# Fitting a minibinder to an anti-sigma factor antagonist

The binder covered a mostly helical surface of its target, a bacterial anti-sigma factor antagonist. Leucine, isoleucine and phenylalanine side chains formed a nonpolar patch there, accompanied by serines and positively charged lysine and arginine residues.

Target sequence: MEIKKIDKKKFIIVKVSGRLDASTAPLYEEKCRSFIVEGHNKMIIDLNDLEYISSAGLRSILSIGKKIKSNNGKYLFCNLQPMVSDVFKISGFNAIFPVFNTLEDAIEEI

Starting binder, 86 residues: SDIEEAKGKKERLEELKKEYSEENKKKFREMAEELLPFIKRKIKELKKIEGEESEEALEFYEGMDVFIETGIFYFEIKAAEAAAAQ

Modelled complex:
Amino acid sequence: MEIKKIDKKKFIIVKVSGRLDASTAPLYEEKCRSFIVEGHNKMIIDLNDLEYISSAGLRSILSIGKKIKSNNGKYLFCNLQPMVSDVFKISGFNAIFPVFNTLEDAIEEI
Amino acid sequence: SDIEEAKGKKERLEELKKEYSEENKKKFREMAEELLPFIKRKIKELKKIEGEESEEALEFYEGMDVFIETGIFYFEIKAAEAAAAQ
């Protein structure tokens, strides 16, 4: 799993690639929490290259989402591959996190 | 089985999420408070066991935990939205 941050003036784009599972979820949490400590509370999570997510991965996303919400930030998702999109729907994530087809759509809403 | 019982309760929790109301929020919270200690205990027990069967059960209970916590968060968001709309 790789995480890349693209720093914009008023928000960041976080690109996550590979697999988000029990072995990699701690890294996702660590990185996103460090971004929050740096003052970034508006994030677009670009999942274009994320091929797999497990329950541990979903928990890591939920944990960060709760922290961003407590800071009155924004936590948007885009470019979900079909399997990841289905898992988001089954878990109920689409009802609590905005999900967009494209990065451009997410940028318009952040 | 314990998994079949949990699946039935998940279905009931899904029904409560179909429409926001203070009654459904309360019912969801009450069921969650009954279920979460059991689910967390099962997760702890299953983490001590190796094998393909225990891994499948662990993923099920981990998924239930995420689903319930997501539902609690959903109702918190909806309550805040309703208050802001007044």

The binder's third helix lay across this surface, from binder E59 at target S55 to binder I77 at target I96. All structures and outcomes here were computed rather than measured, with each mutation's effect inferred from a prediction of the complex. Each step was compared with the working design, the best binder found up to then.

## The third helix and the surface around target R59

Step 1 changed V to L at position 66 of the binder and was predicted to be harmful. Valine had rested against target L58, R59 and F93; leucine exchanged F93 for target S55. Binder E59 also lost a hydrogen bond to S55, and binder E62 traded its salt bridge with R59 for a backbone hydrogen bond. The longer side chain may have fitted poorly and unsettled its neighbors.

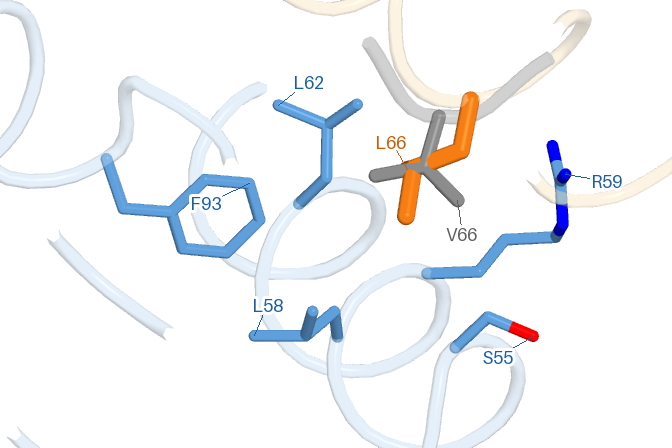
V to L at position 66, with the old side chain gray, the new one orange, and target S55, L58, R59, L62 and F93 blue. Only one of the repeated predictions is pictured each time, with dashes for its possible hydrogen bonds; the text counts only contacts that most of the models share.

In step 2, E to Y at position 59 was predicted to be harmless but no improvement, so it was not kept. The glutamate's hydrogen bonds to target S55 disappeared, and tyrosine only grazed target V87. New hydrogen bonds elsewhere, including one from binder E62 to S55, may have compensated.

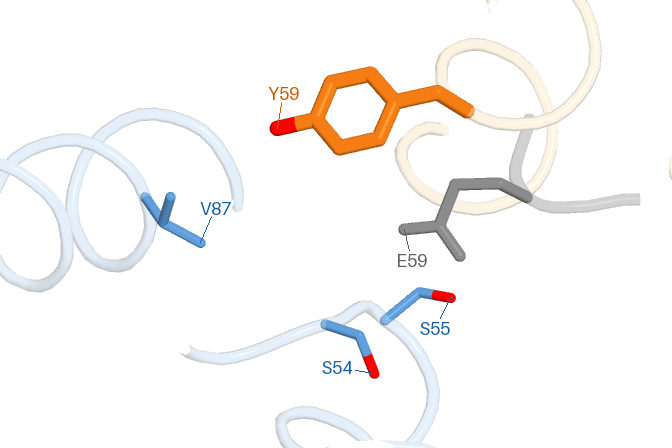
E to Y at position 59, beside target S54, S55 and V87.

Step 3, V to Y at position 66, was predicted to be very harmful. The binder could no longer be placed reliably on the target. Valine's space among target L58, R59 and F93 was probably too tight for an aromatic ring, consistent with the leucine result.

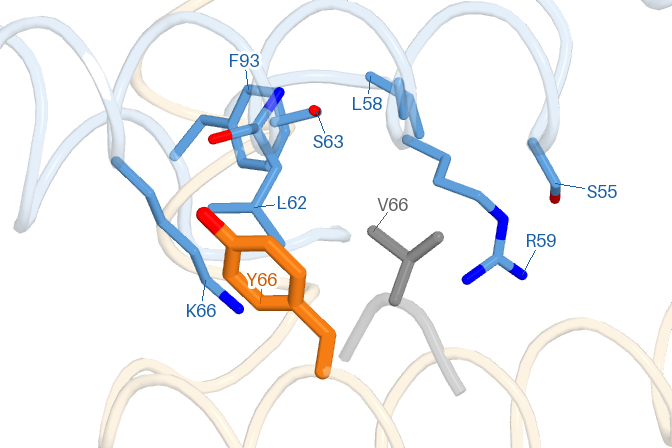
V to Y at position 66, laid onto the earlier pose near target L58, R59, L62 and F93.

Step 4 changed I to K at position 72, with a strongly harmful predicted effect. Isoleucine had made no consistent target contact, yet the variant had no dependable placement. The contacts did not explain this, though the new charge might have disturbed the binder's own packing.

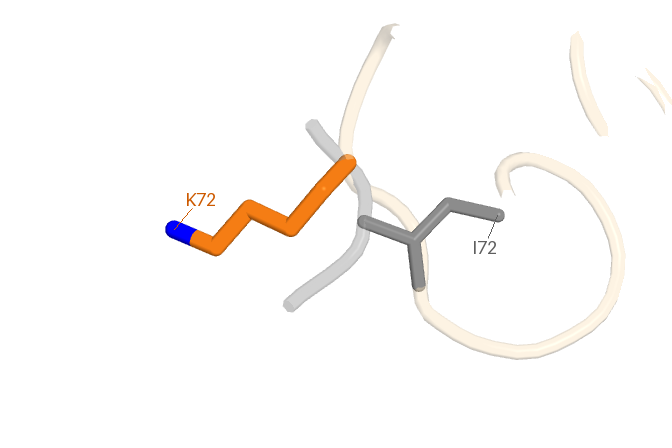
I to K at position 72, with no target residue close enough to draw.

E to Y at position 62, step 5, was predicted to be neutral and was set aside. A salt bridge with target R59 gave way to packing against target S55, A56 and R59, apparently an even trade.

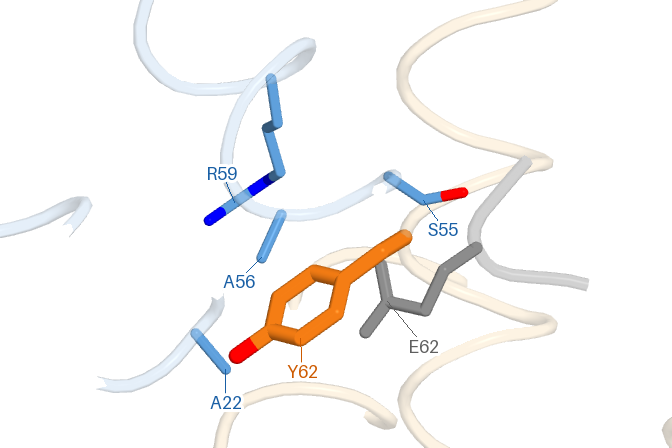
E to Y at position 62, with target A22, S55, A56 and R59.

Step 6 combined K to L at position 17, E to P at position 59, E to I at position 62 and E to Q at position 69. Together they were predicted to be very harmful, leaving the binding arrangement uncertain. The replaced glutamates had engaged target S55, R59 and K66, and proline can disrupt a helix, but no single mutation could be blamed.

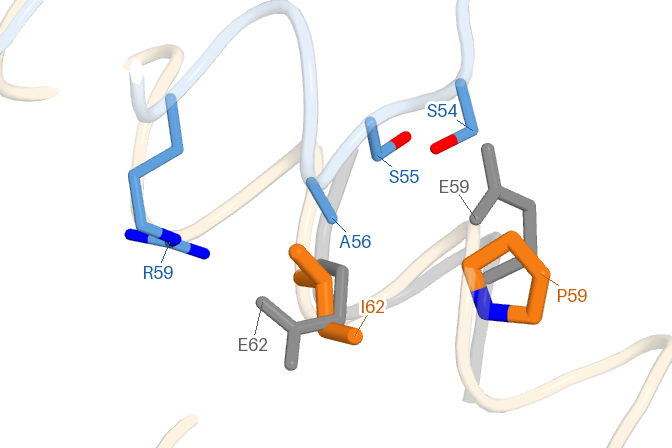
E to I at position 62 and E to P at position 59, laid onto the earlier pose near target S54, S55, A56 and R59.

## The region around target K66 and I96

Step 7 brought E to Q at position 14, E to D at position 62, E to T at position 69 and F to Y at position 73, a set predicted to be harmful. The shorter D62 and T69 touched target S55 and L62, respectively, but gave up the salt bridges to target R59 and K66. Binder Y73 kept much of phenylalanine's packing while losing target G65 and F97, and position 14 stayed out of contact. The lost charge pairs were a plausible cause, though not an isolated one.

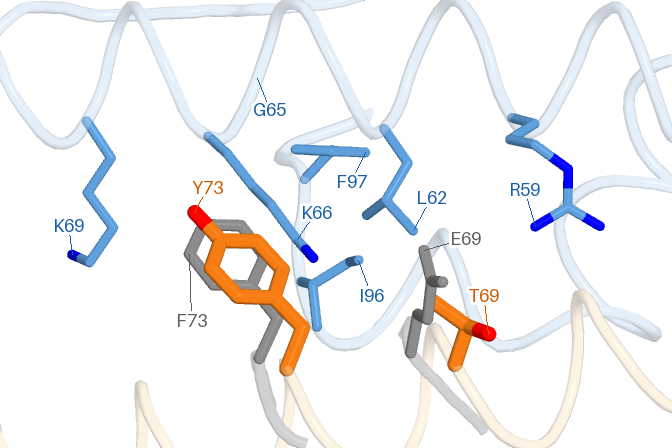
F to Y at position 73 and E to T at position 69, among target R59, L62, G65, K66, K69, I96 and F97.

In step 8, K to M at position 17 was predicted to be very helpful, and this variant replaced the starting sequence as the working design. On the binder's first helix, lysine had only brushed target G92, and methionine just reached target A95. Elsewhere, binder K10 and T70 gained hydrogen bonds to the backbones of target I90 and S91, respectively, while binder F73 lost target G65. Methionine's faint contact hardly explained so large a gain; removing a charge beside the nonpolar patch may have let the binder settle better.

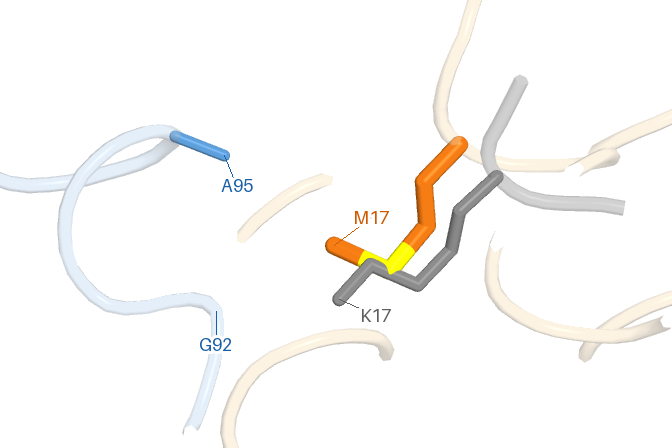
K to M at position 17, near target G92 and A95.

Step 9 changed A to M at position 6, I to K at position 49, L to A at position 58 and Y to F at position 74. The group was predicted to be helpful, and all four were carried forward. Only position 74 steadily touched the target, meeting A95 and I96 with either ring, and binder F73 regained target G65. Dropping a hydroxyl could suit those nonpolar partners, but the credit belonged to the set as a whole.

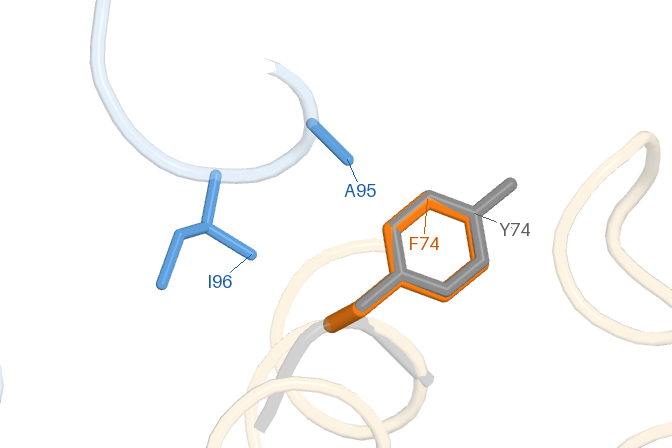
Y to F at position 74, beside target A95 and I96.

Step 10 joined E to D at position 59, D to Y at position 65, V to I at position 66 and E to A at position 69; the predicted effect was harmful. Binder D59 lost the hydrogen bonds to target S55, and Y65 and A69 could not preserve the salt bridges to target R59 and K66. Binder I66 reached target F93, but the polar losses may have outweighed that contact.

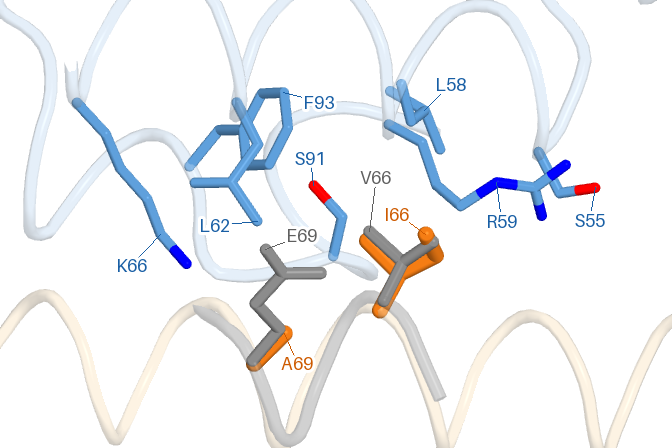
V to I at position 66 and E to A at position 69, with target L58, R59, L62, K66 and F93.

F to R at position 73, step 11, was predicted to be severely harmful. The ring had nestled against target L62, G65, K66, K69 and I96, whereas arginine found no stable partner. The binder shifted, and its E69 lost the salt bridge to target K66. A positive charge was probably ill suited to a nonpolar site flanked by lysines.

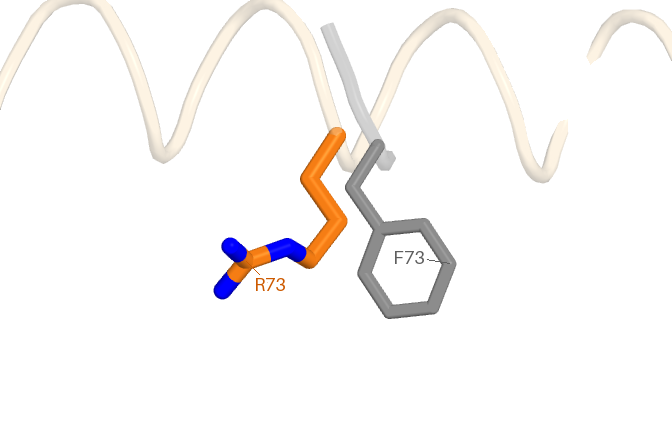
F to R at position 73, with the old binder laid onto the new pose and no target residue close enough to draw.

Step 12 changed E to D at position 69 and was predicted to be very harmful. Glutamate had formed salt bridges with target R59 and K66 while leaning on target L62. With aspartate, the binder sat differently and D69 hydrogen-bonded to target S55. Since the charge was unchanged, side-chain reach seemed to matter.

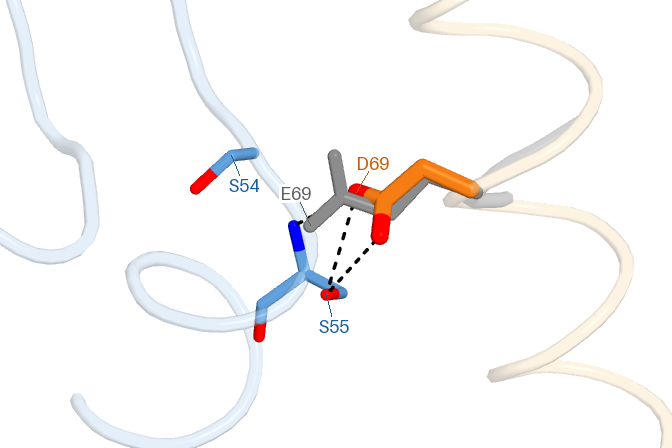
E to D at position 69, with the old binder laid onto the new pose near target S54 and S55.

## The second helix and the nonpolar face of the third

For step 13, E to A at position 30, the prediction was a harmless change without benefit, and the working design stayed as it was. Neither side chain at this second-helix position held a contact with the target.

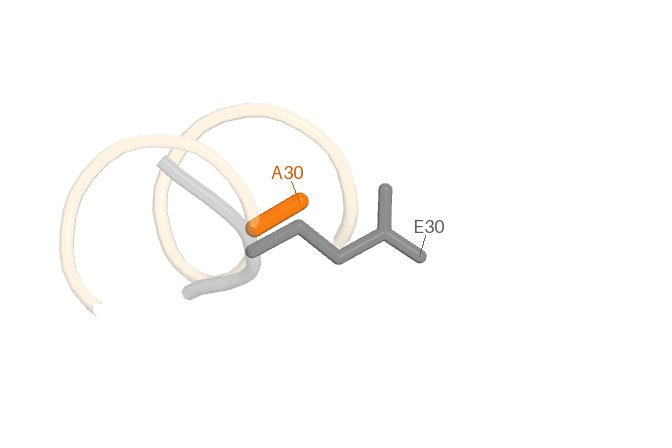
E to A at position 30, with no target residue near enough to show.

In step 14, F to D at position 73 was predicted to be highly harmful. No trustworthy arrangement of the complex emerged. Even a charge complementary to the target's lysines failed to replace the ring, suggesting that the site by target L62 and I96 needed nonpolar bulk.

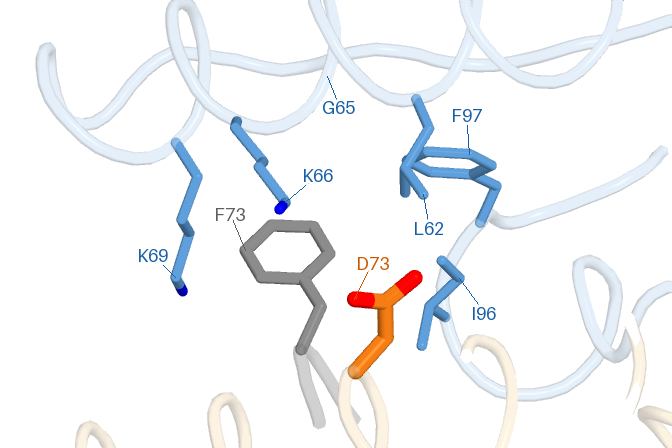
F to D at position 73, laid onto the earlier pose among target L62, G65, K66, K69, I96 and F97.

Step 15, T to V at position 70, was predicted to be neutral and was not retained. Similarly shaped, valine kept threonine's packing against target G92, F93 and I96 but lost its hydrogen bond to the target S91 backbone. Shape appeared more important here than the hydroxyl.

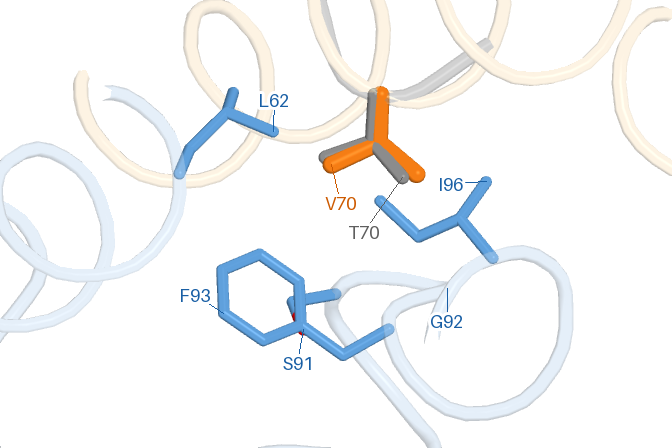
T to V at position 70, with target L62, S91, G92, F93 and I96.

Step 16 changed G to L at position 63, which was predicted to be helpful and entered the working design. Glycine had scarcely reached target S55, while leucine lay against both S55 and target I90. Binder V66 also gained contact with target F93, and binder F67 with target S91. Leucine probably filled an empty space and may also have steadied the helix.

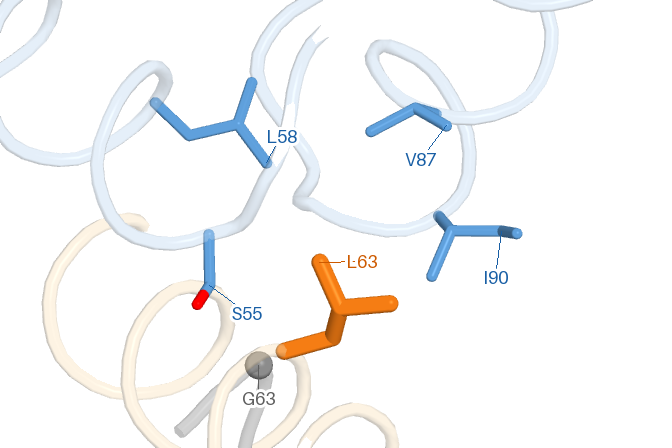
G to L at position 63, near target S55, L58, V87 and I90.

F to M at position 74, step 17, was predicted to be very harmful. Phenylalanine had covered target A95 and I96, but with methionine the binder's placement became uncertain. Both tyrosine and phenylalanine had been accommodated, so a flat, rigid ring seemed to matter beyond nonpolar character alone.

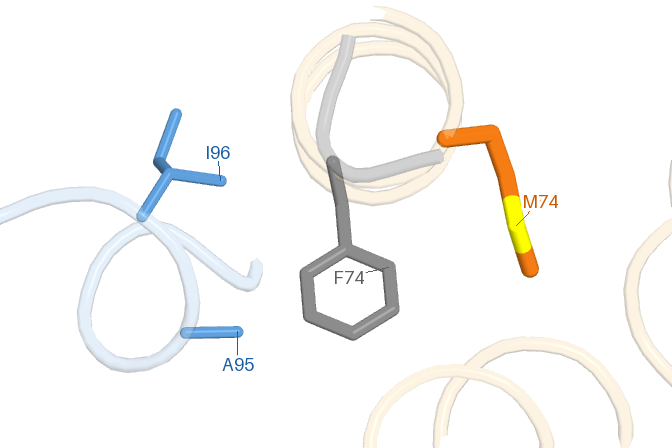
F to M at position 74, laid onto the earlier pose beside target A95 and I96.

## The whole interface

The best design came from step 16, and its predicted interface was far better than the starting one. It carried M17 from step 8; M6, K49, A58 and F74 from step 9; and L63.

Final sequence: SDIEEMKGKKERLEELMKEYSEENKKKFREMAEELLPFIKRKIKELKKKEGEESEEAAEFYELMDVFIETGIFFFEIKAAEAAAAQ

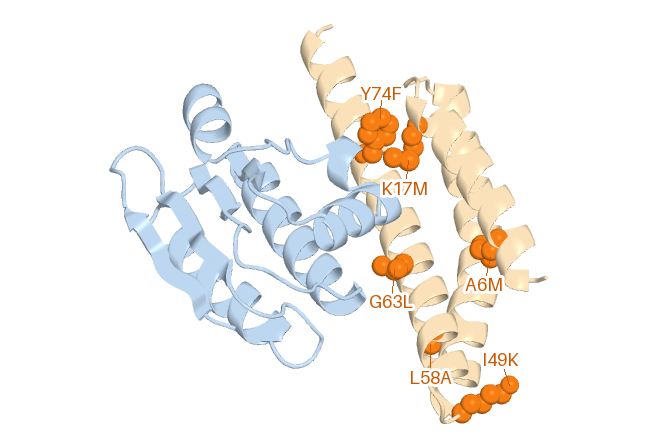
The final complex, with the target pale blue, the binder pale orange and side chains that differ from the start as orange spheres.

The predictions favored a helix with a closely fitted nonpolar face: phenylalanine at binder position 73 against target L62 and I96, an aromatic ring at 74 over target A95 and I96, compact valine at 66, and leucine at 63 reaching target I90. Threonine and valine served about equally at 70. On the first helix, methionine was much preferred to lysine at 17.

Beside that face, the predictions favored acidic partners for target R59 and K66, most clearly glutamate at binder position 69, while positions 59 and 62 each tolerated tyrosine. They argued against a charge at 73, a shorter acid at 69, larger side chains at 66, methionine at 74, lysine at 72, and replacing several interface acids at once.